# Mutations in a helical minibinder against V-type ATP synthase subunit F

The starting design was a 71-residue, three-helix minibinder that lay with helices 1 and 3 against its target, V-type ATP synthase subunit F from a Nitrososphaerales archaeon. All structures and effects on binding were inferred from computational predictions, not measured.

Target sequence: MSIVVLGDEFFVTNFRLAGISGHVVKNEEEARDKIEDLIKEEKCKIVVISESMAIKLKKDREKWRGKVYPIFAIVPGLEGPKGERLHELYFLVSQAVGVKLKLE

Starting design: SKKDQFILGFKGIAAIAKELAKISDNKEELEKLANEGEAKANAIESGSIKVDPEADMKEFLEGASFLKEIA

Computed backbone of the complex, before any changes:
């Protein structure tokens, strides 16, 4: 019985720090494929996704409702325009200096 | 940022706890954790409290550990 986090590296890494299993996915197609594998394995109770990913997977989530598991835990993100701009700035600085900056 | 990481982390703890509460015998405890996580995330996000990295990391890890045990 497990919790699995799906999302980008930042999203997944945040929960991996707490020992929660995660799988980095680039887009909803990769997320869909992974979720279908988790359904077939019948070991996952909860899939954790961002709000933006949940929107992209809305039709898929309707398709999967015939199953008891997995249940989707949807995490509101920091995806507002200001937060997004600050994150992009940190990313650009990291590329310019050739090292990955710690997000503070 | 560390602020953003903790906000996301506590929102995640709350979201997971809410869903587990629907299917677990530990509903009351899970609802309490969800409320606490949401309140902590909102307080950090609004600036009502300042992140205490050591204490907040401990709280985050303890919440995650409990959720893993229930799941």
């Amino acid at each position: 019985m497990s919790i699995v986090v799906l999302g980008d590296e930042f999203f997944v890494t945040n929960f991996r720090l707490a020992g929660i299993s995660g799988h980095v996915v680039k887009n909803e197609e990769e997320a869909r494929d992974k979720i279908e594998d988790l359904i077939k394995e019948e070991k996952c109770k909860i899939v954790v996704i961002s709000e933006s990913m949940a929107i992209k997977l809305k039709k898929d989530r309707e398709k999967w409702r015939g199953k008891v598991y997995p249940i989707f835990a949807i995490v509101p993100g920091l995806e507002g325009p200001k937060g997004e701009r600050l994150h992009e700035l940190y990313f650009l600085v990291s590329q310019a200096v050739g090292v990955k900056l710690k997000l503070e | 940022s560390k602020k953003d990481q903790f906000i996301l982390g506590f929102k995640g703890i709350a979201a997971i706890a809410k869903e587990l509460a629907k299917i677990s015998d530990n509903k009351e405890e899970l609802e309490k954790l969800a409320n606490e996580g949401e309140a902590k995330a909102n307080a950090i996000e609004s600036g009502s409290i300042k992140v205490d990295p050591e204490a907040d990391m401990k709280e985050f890890l303890e919440g995650a550990s409990f959720l893993k045990e229930i799941a």

Binder helix 1 ran from the target helix bearing F10, F11, N14 and F15 across a largely hydrophobic sheet, while helix 3 covered target A18, G19 and I20. Below, residues belong to the binder unless labelled as the target's. Each mutant was made from, and compared with, the best design so far, called the reference.

## S to D at position 1, L to E at 8, F to Y at 60, K to D at 68

L8 lay against target F10, F11, N14 and F15, F60 against target F15 and A18, and K68 against target G19 and I20; S1 had no steady partner. This mutant was predicted to be a much worse binder. E8 and Y60 hydrogen-bonded to target N14, but both lost target F15, and D1 sat near the like charge of target E88. The new bonds probably could not repay the lost hydrophobic packing.

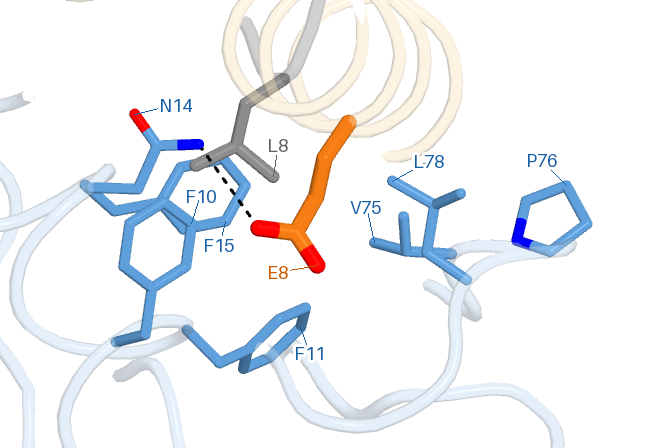
L to E at position 8 (old side chain gray, new orange), with target F10, F11, N14 and F15 (blue). The close-ups each come from a single predicted structure, whose polar contacts are dashed; the description keeps to bonds found in a majority of the models.

## K to N at position 3, A to L at 71

K3 made no lasting contact, and the terminal A71 touched target I3. The mutations left an about equally good predicted binder and were not kept. L71 also reached target S2 and K45, but the wider contact brought no evident net benefit.

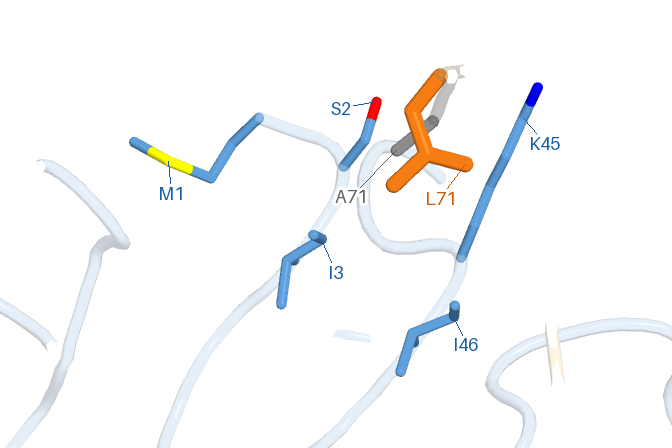
A to L at position 71, with target S2, I3 and K45.

## E to N at position 19, F to H at 60, L to I at 61, A to E at 64

E19 rested on target I71, F72 and A73, while F60, L61 and A64 together covered target F15, A18 and I20. Predicted binding worsened greatly, and no reliable pose emerged. Polar residues at 60 and 64 plausibly suited this nonpolar patch poorly.

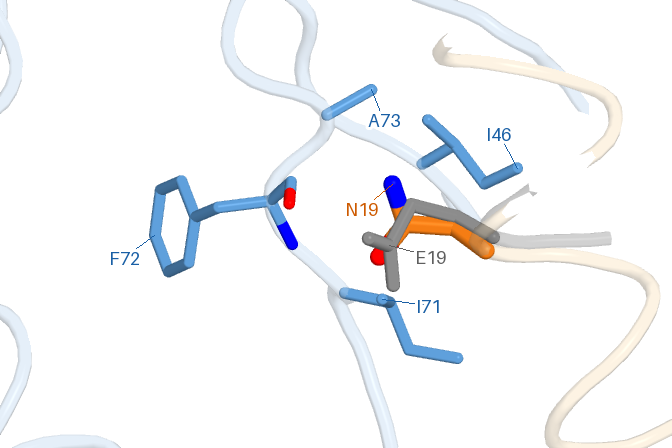
E to N at position 19, overlaid on the reference pose, with target I71, F72 and A73.

## E to L at position 19, L to F at 61

E19 lay along the target strand, and L61 touched target A18. The computed result was a large loss relative to the reference. L19 traded target F72 for target I46, and F61 added target L17. The contacts did not readily explain the loss.

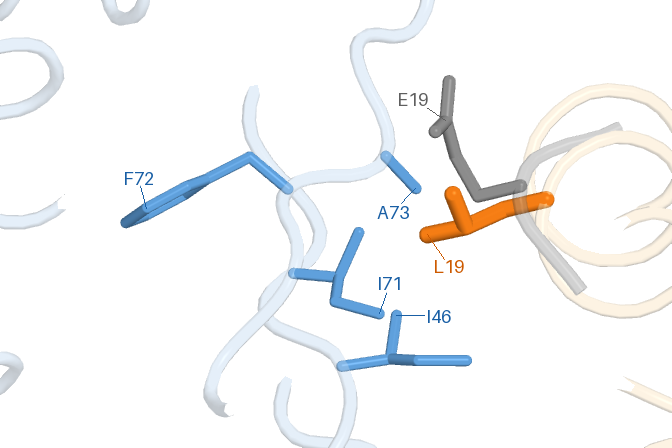
E to L at position 19, with target I46, I71, F72 and A73.

## A to G at position 15, L to V at 61

A15 sat on target A73, and L61 on target A18. With these mutations, predicted binding weakened. G15 only grazed its partner, whereas V61 kept its contact. The missing methyl group may have mattered, as may the lower helix propensity of both new residues.

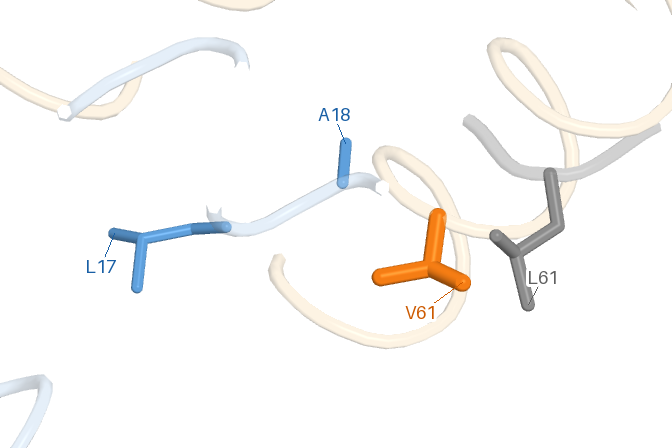
L to V at position 61, with target L17 and A18.

## A to L at position 15, A to R at 71

These alanines met the sheet at target A73 and I3, respectively. The mutant was expected to bind far worse and could not be placed with confidence. Leucine may have crowded the close approach of helix 1, or arginine may have suited its nonpolar neighbour poorly.

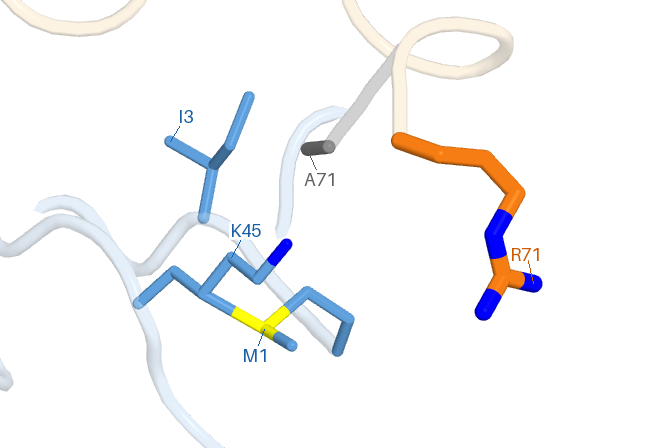
A to R at position 71, overlaid on the reference pose, with target M1, I3 and K45.

## D to E at position 4, G to F at 9, K to E at 58, A to L at 64

D4 touched target L78, G9 skimmed target N14 and F15, A64 met target I20, and K58 had no steady partner. The mutations left a much weaker predicted binder. F9 pressed against target N14 and L64 against target A18 and I20, while Q5 lost target F10 and K68 lost target G19. Added bulk may have displaced these neighbours.

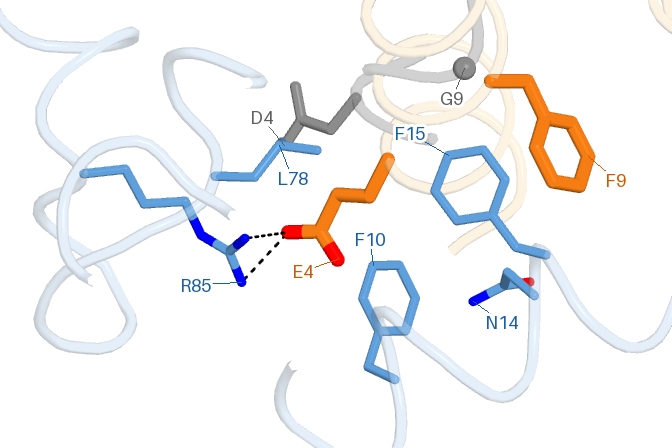
D to E at position 4 and G to F at 9, with target F10, N14 and L78.

## F to Q at position 60, K to F at 68

In helix 3, F60 covered target F15 and A18, and K68 lay over target G19 and I20. Modelled binding worsened sharply, with no dependable pose. Removing the ring that met target F15 was a plausible cause, although F68 could have contributed.

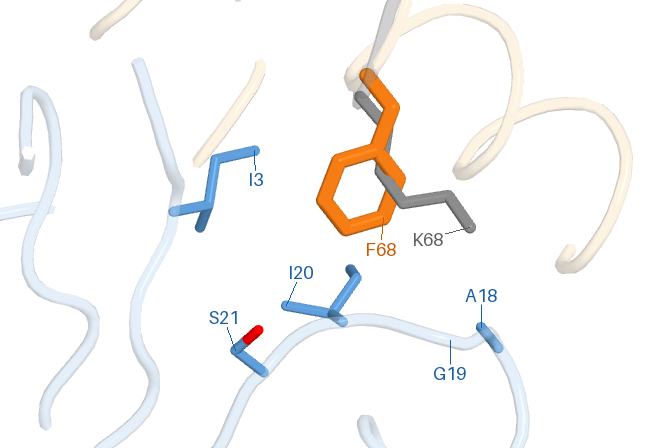
K to F at position 68, overlaid on the reference pose, with target G19 and I20.

## K to Y at position 2, G to Y at 12, F to L at 60, L to Y at 67

G12 lightly touched target F15 and V75, L67 grazed target I3, F60 covered target F15 and A18, and K2 lacked a partner. Predicted binding fell far below the reference, and the pose was uncertain. Among several possible causes, tyrosine may not have fitted where glycine faced the target.

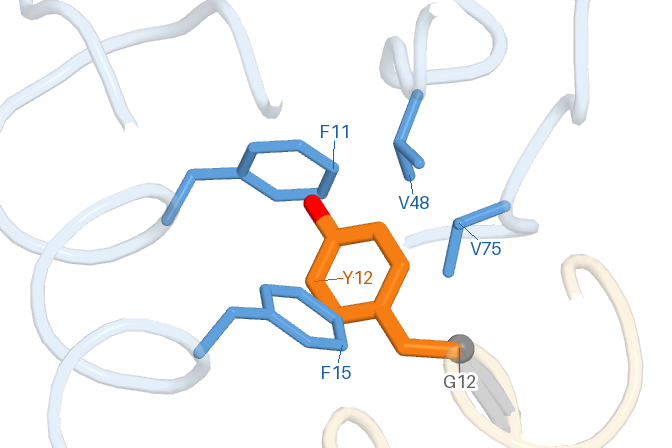
G to Y at position 12, overlaid on the reference pose, with target F15 and V75.

## K to W at position 2, L to F at 8, E to Y at 19, A to S at 71

L8 sat among the target helix's phenylalanines, E19 and A71 lay on the sheet, and K2 had no steady contact. With these mutations, predicted binding weakened greatly. W2 reached target E88, L89 and L92, and F8 gained target V75 but lost target F10 and N14. A64 and K68 both left target I20, suggesting that peripheral gains could not offset a disturbed central interface.

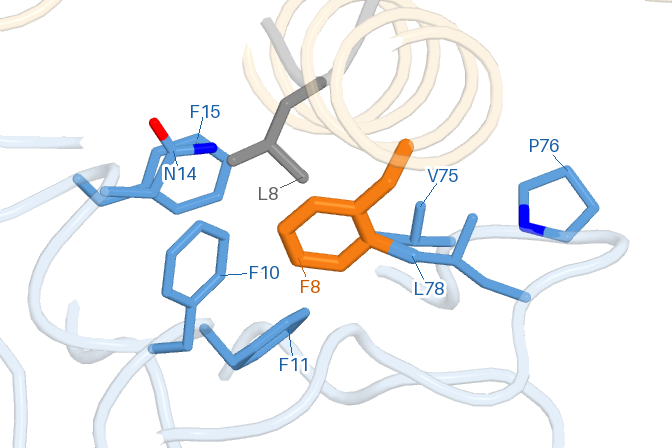
L to F at position 8, with target F11, F15 and V75.

## S to G at position 1, I to Y at 7, I to Y at 16, F to V at 60

I16 rested on target I3 and V48, and F60 on target F15 and A18; S1 and I7 had no regular partners. The prediction was a far worse binder without a reliable pose. Tyrosine may have overfilled the site on the sheet while valine underfilled the one on the helix.

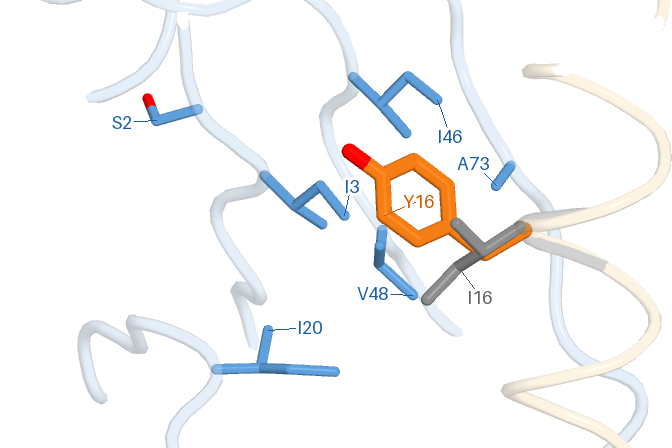
I to Y at position 16, overlaid on the reference pose, with target I3 and V48.

## S to L at position 1, K to N at 2, I to M at 13, K to Y at 68

K68 lay on target G19 and I20, I13 brushed target F15, and S1 and K2 made no steady contact. The mutations left a much weaker predicted binder, with no trustworthy pose to explain why. A rigid ring may have replaced the flexible lysine poorly.

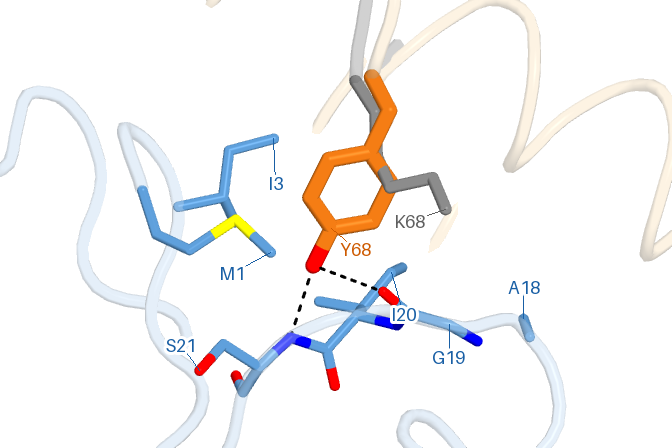
K to Y at position 68, with target I3, G19 and I20.

## D to N at position 4, G to N at 9

Early in helix 1, D4 touched target L78, and G9 only skimmed target N14 and F15. Predicted binding improved, and this mutant became the reference. N9 hydrogen-bonded to target N14, while N4 merely grazed target P81. The pairing of asparagines was a likely contributor, although neither mutation was tested alone.

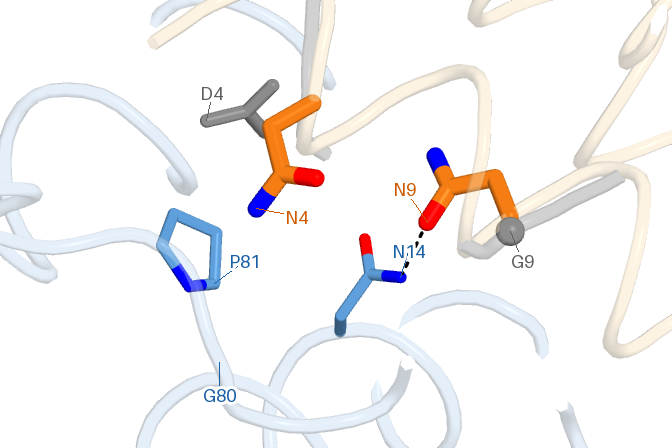
D to N at position 4 and G to N at 9, with the earlier binder overlaid on the new pose, beside target N14 and P81.

## N to I at position 4, A to F at 64

N4 brushed target P81, and A64 sat against target A18 and I20. The computed result was a large loss. I4 met target F10 and L78, and F64 met target I3 and I20, but the pose shifted and N9 lost its hydrogen bond. The larger side chains may have levered the binder out of position.

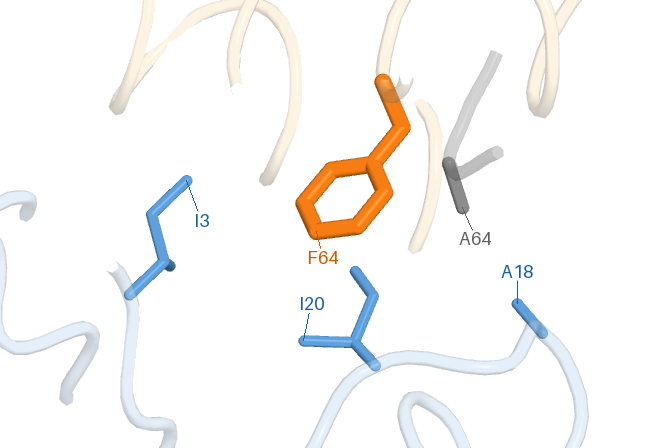
A to F at position 64, with target I3, A18 and I20.

## K to R at position 11, E to K at 45

K11 lightly touched target V75 and P76, and E45 in helix 2 had no steady partner. With these mutations, predicted binding improved, and both were carried forward. R11 lay against target P76 and hydrogen-bonded to its backbone, while binder K45 made no lasting contact. Arginine's reach and multiple donors probably suited this loop, though the charge reversal could also have helped.

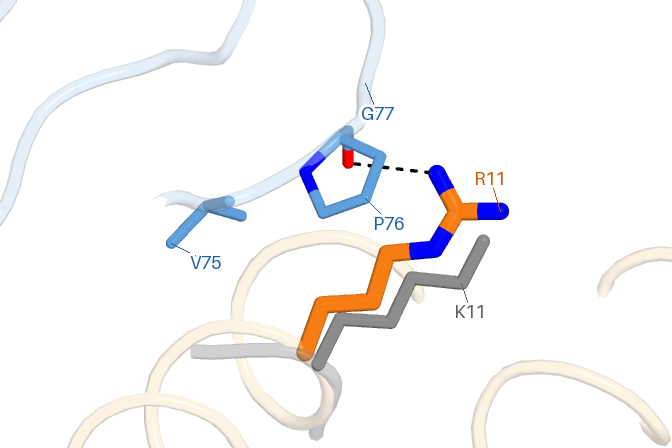
K to R at position 11, with target V75, P76 and G77.

## I to F at position 13, E to L at 54, A to M at 64, K to Y at 68

I13 grazed target F15, E54 touched target Q95, A64 met target I20, and K68 hydrogen-bonded to the backbone of target G19. The mutant was predicted to bind far worse, and its placement was uncertain. Crowding and loss of the lysine's bond were plausible causes.

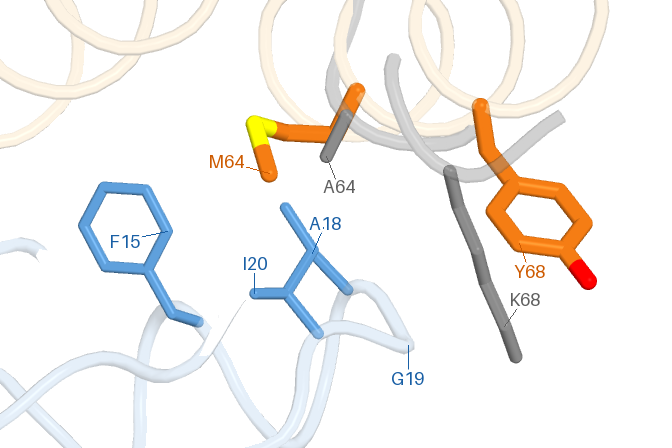
K to Y at position 68 and A to M at 64, overlaid on the reference pose, with target A18, G19 and I20.

## E to P at position 29, I to L at 44, M to L at 57, A to I at 71

M57 touched target L92, V93 and A96, and A71 touched target I3; E29 and I44 in helix 2 had no target partners. The mutations left a stronger predicted binder, which became the reference. Binder I71 met target S2, I3 and K45, while L57 made no steady contact. R11 moved its backbone bond to target G77, and I7 and binder K45 engaged target L78. Leucine at 71 had made the same contacts without a net gain, so better seating on the target loop may have mattered more.

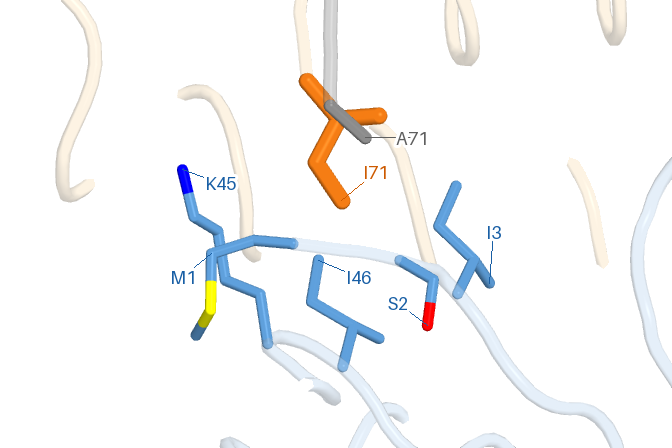
A to I at position 71, with target S2, I3 and K45.

## L to W at position 57, F to T at 60, A to V at 64, K to M at 68

F60 covered target N14, F15 and A18, A64 met target I20, K68 bonded to the backbone of target A18, and L57 lacked a partner. Modelled binding worsened greatly. W57 reached target L17 and A18, but T60 scarcely met the target and M68 lacked the hydrogen bond. These losses probably outweighed the new packing.

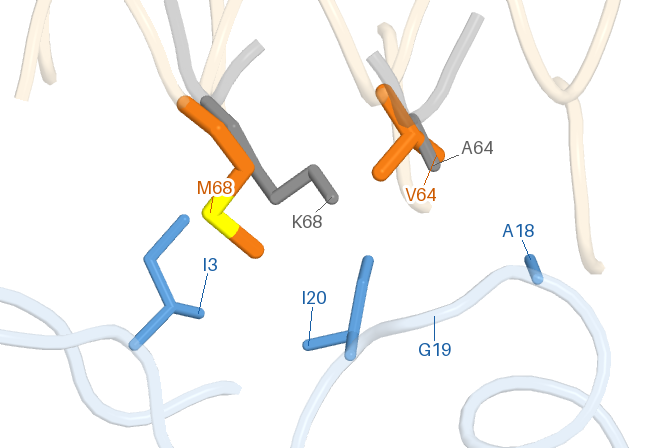
K to M at position 68 and A to V at 64, with target I3, A18 and I20.

## R to Y at position 11, I to Q at 16

R11 bonded to the backbone of target G77, and I16 rested on target I3 and V48. Predicted binding dropped far below the reference, with no reliable pose. The mutant probably gave up the loop bond while placing a polar amide on the hydrophobic sheet.

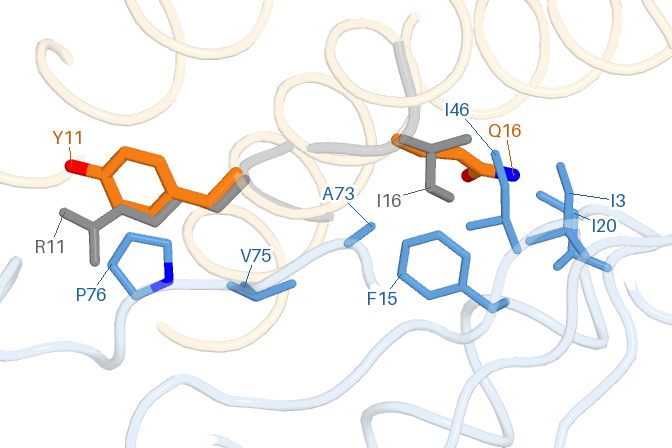
I to Q at position 16 and R to Y at 11, overlaid on the reference pose, with target I3, V75 and P76.

## The final design

The best design carried N4, N9, R11, P29, L44, K45, L57 and I71. It had a confidently modelled interface and was predicted to bind far better than the starting design.

Final sequence: SKKNQFILNFRGIAAIAKELAKISDNKEPLEKLANEGEAKANALKSGSIKVDPEADLKEFLEGASFLKEII

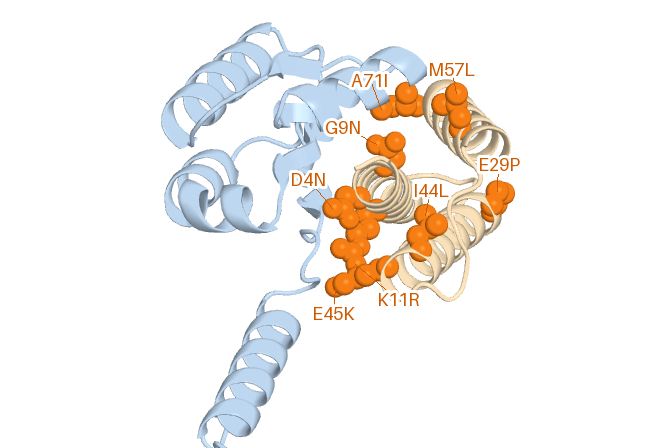
The final complex, with the target pale blue, the binder pale orange and side chains differing from the start as orange spheres.

## What the predictions favored

The predictions favored a preserved hydrophobic centre: L8 on target F11, I16 on target I3 and V48, and F60 with L61 around target F15 and A18. L20 and I23 also covered the sheet but were never varied. Small residues appeared to suit positions 12, 15 and 64, and glutamate remained preferred at 19.

Around this centre, the predictions favored hydrogen-bonding side chains: Q5 and N9 for target N14, and long, basic R11, K45 and K68 for the backbone of target G77, L78 and A18, respectively. Position 71 accommodated a larger aliphatic residue.

Mutants that replaced L8, I16, F60 or K68, or enlarged G12, A15 or A64, were all predicted to bind far worse, although each carried several mutations. Overall, the predictions favored adding hydrogen bonds at the rim and avoiding extra bulk or polarity in the centre.